# Side-chain swaps in a nanobody against a Shewanella histidine kinase

The target was a histidine kinase from Shewanella, possibly a single domain of it.

Target sequence: MPKIIFNSGELNQVLINILVNAIQACEYMTNHTSKIGVDLTQVNDEILLNVTDNGCGMSEEVQQRIFDAFYTTKPVGTGTGIGMSIVLQILEQHDAKIVVKSELNKGTSIQIYFPISTSM

Starting nanobody, numbered sequentially: QVQLAESGGGLVQPGGSLRLSCSASGGFFGIAIAGWYRQAPGKQRELVASIIDVGPPTTNYADSVKGRFTISRDNVEKRVYLEMNNLKPEDTAVYYCNAQRLLRNYWGQGTQVTVSS

Predicted starting complex, target first:
């Protein structure tokens, strides 16, 4: 698997926040075997980080409300705090793309595509 | 900040065709999802077609337009198109271009499509 060219601290921030979201989504379920998947694959000229969970999921309406909220709040703190606003800033700096696929009561897939080569 | 502009709307007879075009400031680089929505008077805005252009591109269509409409993205022309064929009066609406970049949604101002005898 080709390696993603990131500052290692930034990659850790992205991964940790996405994993925390997946864990929290599973915690809302009762009598449920939580499953979280992390996959790194190469797709064309990009590296796909796909984090999946079988947690509570989101309807389309909830997704839009949550996504808009990422742009109306300040980034969550420094030090140990991790927030999606910080993740989105890191992705923007690296020309990465993000797609969220979610269905209520079925789970969520967060897909992040990183360019492999520098812009030519 | 992404600014979207639609063109190609107009008046057409039933059974006719139109091609809508959408441009984005700086092109569609960084845009993971682009699409077309429409809103008829007194109705809610509804998805018509979308294209997810990360990895292999995938498309999605409302059932009411499958087989008649085609969405495409042209990176050379820096445009997203909606080819509308076999148009019906129920297709009459304002059509809006939509783009999603880093989970944020951007909208054009809309272009009117009217299908009338």
């Amino acid at each position: 698997m080709p390696k993603i060219i990131f500052n290692s601290g930034e990659l850790n921030q992205v991964l940790i926040n996405i994993l925390v979201n997946a864990i929290q989504a599973c915690e809302y379920m009762t009598n449920h075997t939580s499953k979280i998947g992390v996959d790194l694959t190469q797709v064309n000229d990009e590296i796909l980080l796909n984090v999946t969970d079988n947690g509570c999921g989101m309807s389309e309406e909830v997704q839009q409300r949550i996504f808009d909220a990422f742009y109306t709040t300040k980034p969550v703190g420094t030090g140990t705090g991790i927030g999606m606003s910080i993740v989105l800033q890191i992705l923007e700096q690296h020309d990465a793309k993000i797609v969220v696929k979610s269905e209520l009561n079925k789970g969520t897939s967060i897909q992040i595509y990183f360019p492999i080569s520098t812009s030519m | 900040q992404v600014q979207l502009a639609e063109s190609g709307g107009g008046l057409v007879q039933p059974g006719g065709s139109l091609r809508l075009s959408c441009s984005a400031s700086g092109g569609f680089f960084g845009i993971a999802i682009a699409g077309w929505y429409r809103q008829a008077p007194g109705k809610q805005r509804e998805l018509v077609a979308s294209i997810i252009d990360v990895g292999p591109p995938t498309t999605n269509y409302a059932d009411s337009v499958k087989g008649r409409f085609t969405i495409s993205r042209d990176n050379v022309e820096k445009r997203v198109y909606l080819e509308m064929n076999n148009l019906k009066p129920e297709d009459t609406a304002v059509y809006y271009c939509n783009a999603q970049r880093l989970l944020r949604n951007y909208w054009g101002q809309g272009t009117q499509v009217t299908v009338s005898s």

Nothing was measured in a lab: every structure and outcome here was computed.

## Trial 1: R101M

The model said R101M greatly weakened the interface. The binder's R101, in CDR3, had only grazed the target's Y71 and E92, yet methionine left no reliable pose. A positive charge near the acidic E92 may have mattered more than those light contacts suggested. The starting design remained the incumbent.

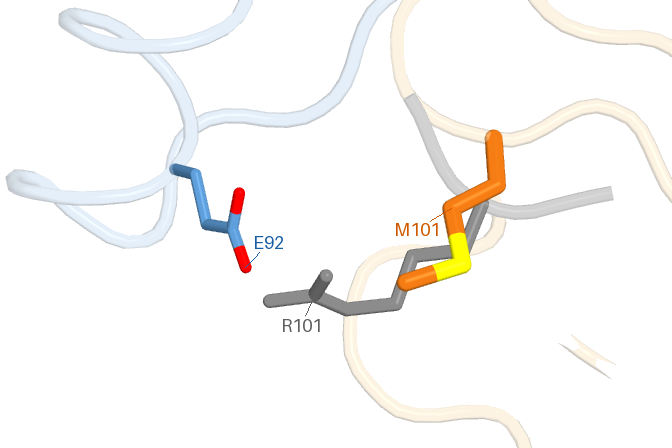
R101M near the target's E92, with the old side chain gray, the new one orange and target residues blue. Throughout, dashed lines are the polar contacts of just the one model drawn; the text counts only contacts that most of the models share.

## Trial 2: R104Y

Once R104Y was introduced, the predicted interaction weakened sharply. The binder's R104, also in CDR3, had rested against the target's helical Y71. With tyrosine, the nanobody could not be placed confidently, perhaps because a rigid ring could not substitute for a flexible, charged chain. The swap was dropped.

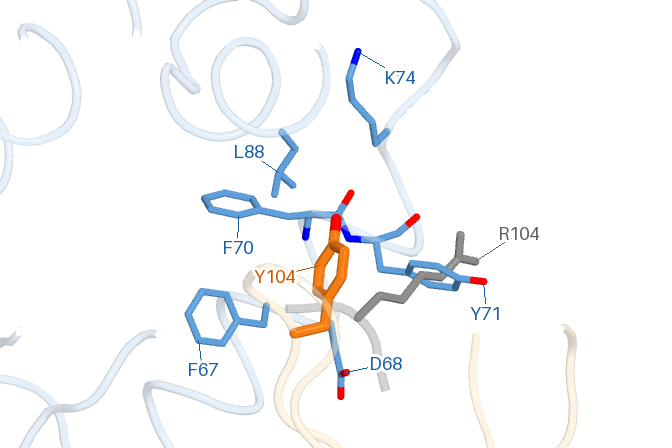
R104Y beside the target's F67, D68, F70 and Y71.

## Trial 3: I52L

With I52L present, the binder's predicted hold tightened. In CDR2, I52 had scarcely reached V99 on a target strand, whereas leucine packed against it. The binder's I33 lost its contact with V99, but its F29 met the target's D95, and its G55 gained a backbone hydrogen bond to the target's E46. Leucine branches farther from the backbone than isoleucine, which may have let the loop settle better. This design became the incumbent.

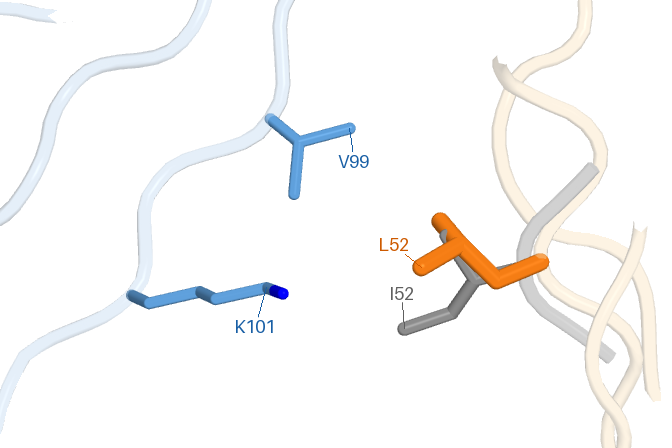
I52L beside the target's V99 and K101.

## Trial 4: G30L

When G30L was made, binding was expected to be far poorer. The binder's G30, in CDR1, had lain at the edge of contact with the target's K97, and leucine gave no dependable pose. The larger residue may have crowded the site or restricted the loop. Glycine stayed.

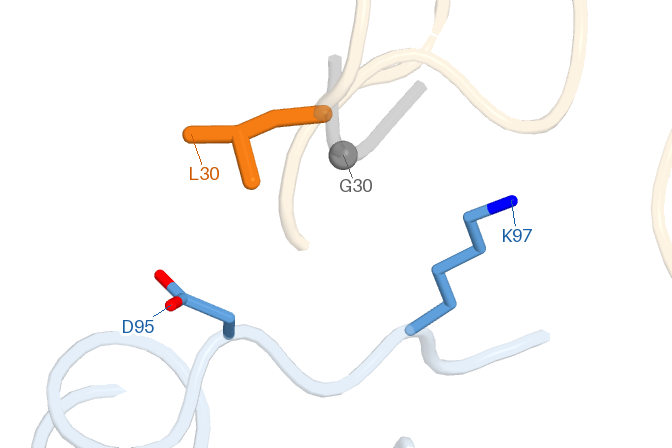
G30L, overlaid on the earlier pose, near the target's D95 and K97.

## Trial 5: G30E

The model indicated that G30E severely weakened the interface. Glutamate could in principle have paired with the target's K97, which the binder's glycine only brushed, but no convincing pose emerged. With both a greasy and an acidic replacement faring badly, glycine's small size or backbone freedom seemed the likelier requirement. The incumbent stood.

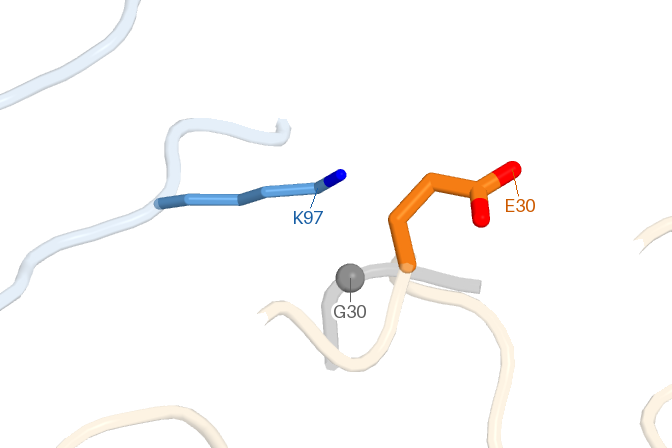
G30E, overlaid on the earlier pose, near the target's K97.

## Trial 6: R101K

Once R101K was introduced, the predicted interaction strengthened. In the incumbent, the binder's R101 had formed a salt bridge with the target's E92. Lysine gave that up and merely skimmed the target's Y71, so the contacts did not explain the gain. Unlike methionine, however, it preserved the positive charge. The new incumbent carried both I52L and R101K.

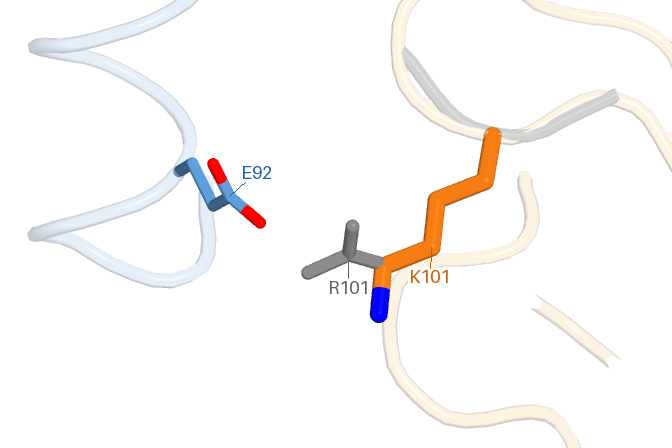
R101K near the target's E92.

## Trial 7: G55S

With G55S present, the modelled hold loosened. Serine kept this CDR2 position's backbone hydrogen bond to the target's E46, and added packing and a hydrogen bond with the target's N44. However, the binder's L52 and V54 both lost the target's V99, and V54 also lost K97. The new polar contact apparently cost more in neighbouring packing than it returned, and the swap was discarded.

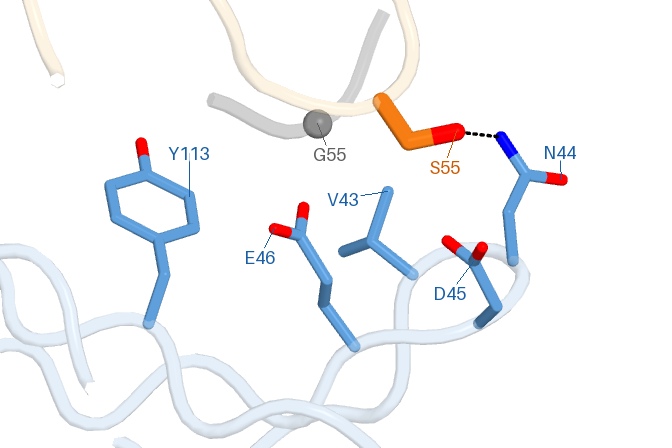
G55S among the target's V43, N44, D45, E46 and Y113.

## Trial 8: D53N

When D53N was made, binding was predicted to be much poorer. The binder's D53, in CDR2, had held the target's K97 through both a salt bridge and a backbone hydrogen bond. Asparagine, similar in size but neutral, lost both and hardly touched K97, although the binder's I33 regained the target's V99. This pointed to the negative charge as an anchor for the loop. Aspartate was retained.

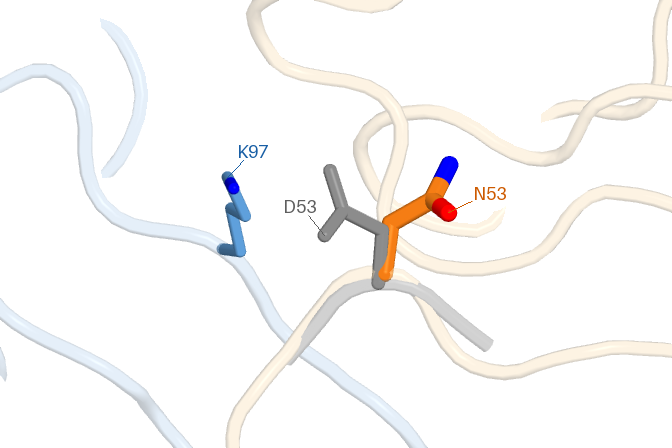
D53N beside the target's K97.

## Trial 9: L102K

According to the model, L102K greatly weakened the interface. The binder's L102, in CDR3, had packed against the target's helical L91 and E92 and made a backbone hydrogen bond to its Y71. Lysine yielded no trustworthy pose. Even with E92 nearby, a charge was probably a poor exchange for hydrophobic packing. The incumbent was unchanged.

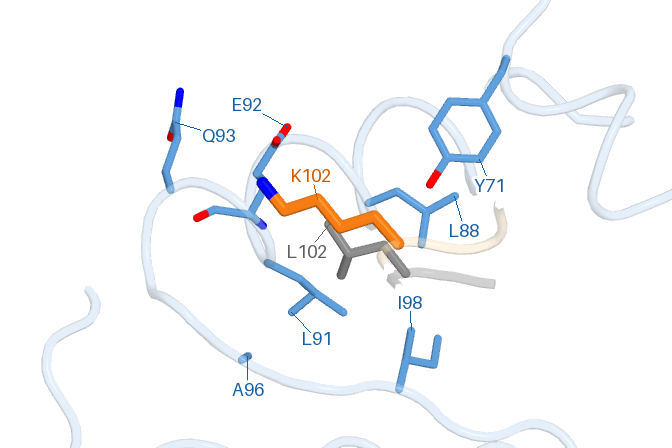
L102K, overlaid on the earlier pose, near the target's Y71, L88, L91 and E92.

## Trial 10: R104M

Once R104M was introduced, the computed interaction weakened. The binder's methionine lay against the target's Y71 as arginine had, so a change in contacts did not account for the decline. Losing the positive charge near the target's D68 was one possible cause, though no salt bridge had been seen there. Arginine stayed.

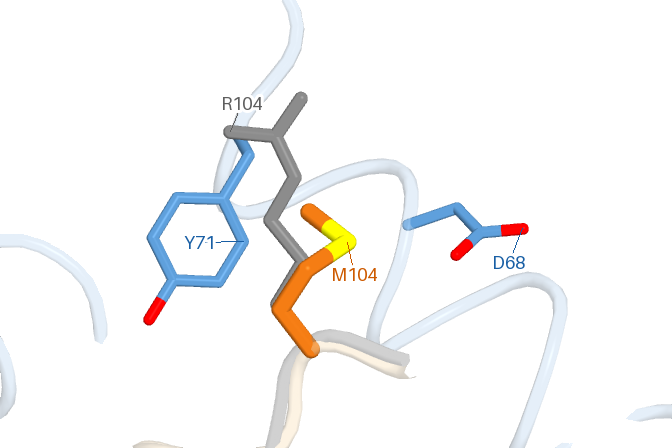
R104M beside the target's D68 and Y71.

## Trial 11: R104F

With R104F present, the predicted hold loosened markedly. Phenylalanine also packed against the target's Y71, but the binder's L52 lost its contact with the target's V99. Both aromatic residues had now fared worse than methionine, suggesting that a ring added a steric cost to the loss of charge. The swap was set aside.

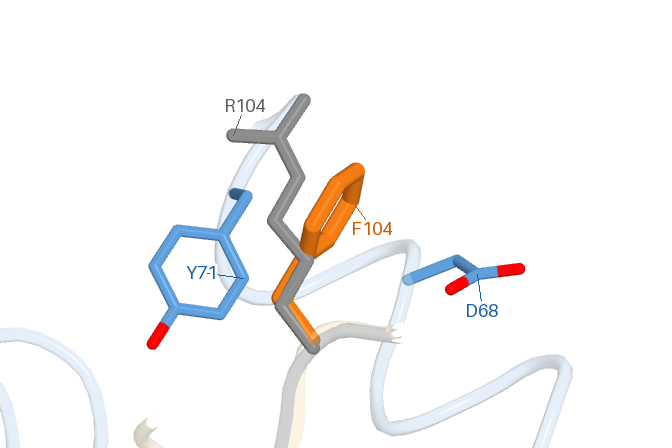
R104F beside the target's D68 and Y71.

## Trial 12: V54G

When V54G was made, binding was expected to be poorer. The binder's V54 had nestled against K97, V99 and Y113 on the target's strands. Glycine made only glancing contacts, and the binder's G55 lost its backbone hydrogen bond to the target's E46. The binder's I33 and L102 picked up the target's V99 and L88, respectively, but this apparently did not make up for the missing valine. The incumbent held its place.

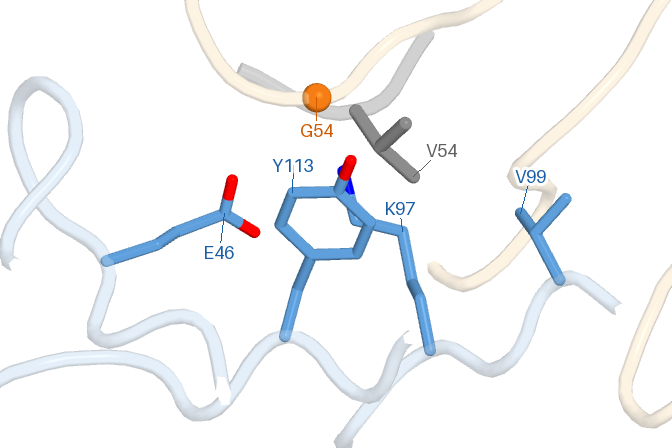
V54G near the target's E46, K97, V99 and Y113.

## Trial 13: D53W

The model said D53W drastically weakened the interface. The binder's aspartate had been tied to the target's K97 by charge and by a backbone hydrogen bond, while tryptophan left the pose uncertain. Aromatic rings can interact favorably with lysine, but here a bulky, neutral one seemed no substitute for the salt bridge. The swap was not kept.

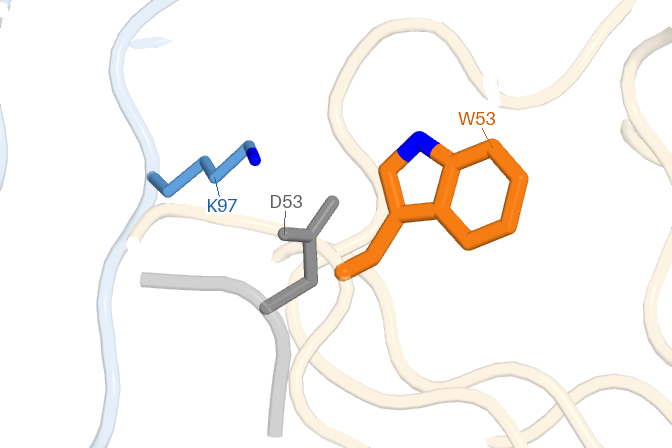
D53W, overlaid on the earlier pose, near the target's K97.

## Trial 14: D53Y

Once D53Y was introduced, the predicted interaction weakened steeply. Tyrosine offered a hydroxyl in place of the binder's carboxylate at the target's K97, and no credible pose resulted. Since even the small asparagine had fared badly, lost charge was a better common explanation than bulk. The incumbent kept D53.

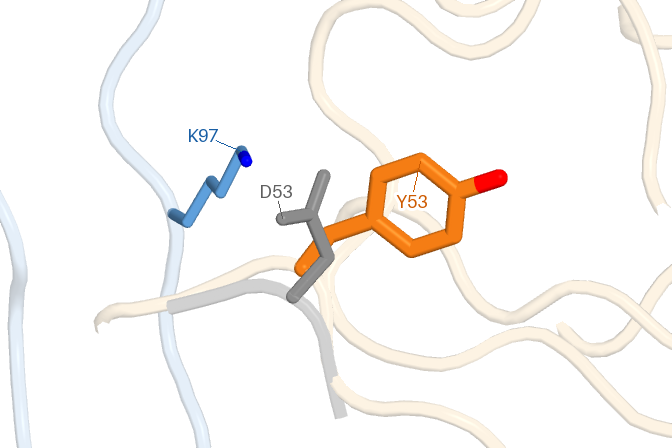
D53Y, overlaid on the earlier pose, near the target's K97.

## Trial 15: R104P

With R104P present, the modelled hold became far looser. Proline removed the long, charged side chain that the binder had laid against the target's Y71, and the complex could not be modelled with confidence. Its constrained backbone may also have distorted CDR3. Arginine was again retained.

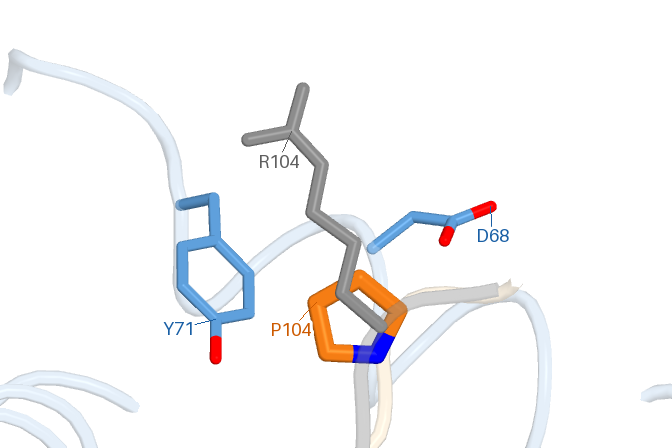
R104P, overlaid on the earlier pose, near the target's D68 and Y71.

## Trial 16: L103F

When L103F was made, binding was predicted to be far poorer. The binder's L103, in CDR3, had sat in a hydrophobic pocket formed by the target's helical F67, F70 and L88 and its strand residues I98 and V100. Phenylalanine gave no reliable pose. It is also hydrophobic, so its greater size and flat shape were the likely problem. The incumbent stood.

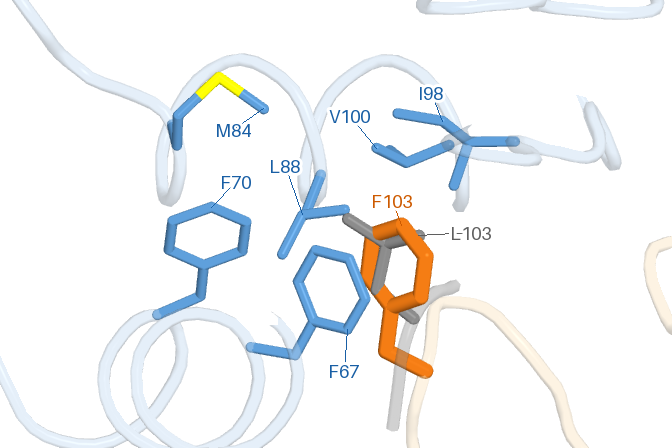
L103F among the target's F67, F70, M84, L88, I98 and V100.

## What the target wanted from a binder

The best design carried I52L and R101K. It was predicted to bind better than the starting nanobody, with moderate confidence in its modelled interface.

Final sequence: QVQLAESGGGLVQPGGSLRLSCSASGGFFGIAIAGWYRQAPGKQRELVASILDVGPPTTNYADSVKGRFTISRDNVEKRVYLEMNNLKPEDTAVYYCNAQKLLRNYWGQGTQVTVSS

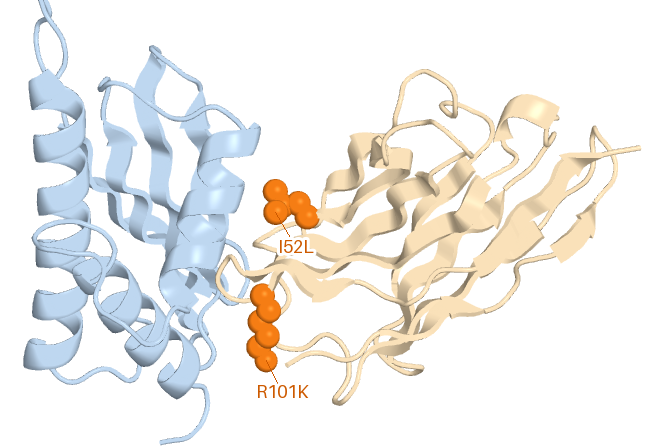
The final complex, with the target pale blue, the binder pale orange and the side chains changed by I52L and R101K as orange spheres.

Along the target's strands, the predictions favored an acidic residue at binder position 53 to pair with K97, flanked by hydrophobic L52 and V54 covering the target's V99 and Y113. They favored glycine at binder position 55, whose backbone bonded to the target's E46, and at position 30.

Toward the helices, they favored leucines at binder positions 102 and 103, the first against the target's L91 and E92 and the second in the pocket lined by F67, F70, L88, I98 and V100. Positive residues did best on either side: lysine at 101 and arginine at 104. The binder's A32 and N105 also contacted the target, at K97 and Q64 respectively, but were never varied.

The predictions argued against neutralizing binder positions 53, 101 or 104, enlarging either glycine, stripping the side chain from 54, placing a lysine at 102, or fitting an aromatic ring into the pocket occupied by L103.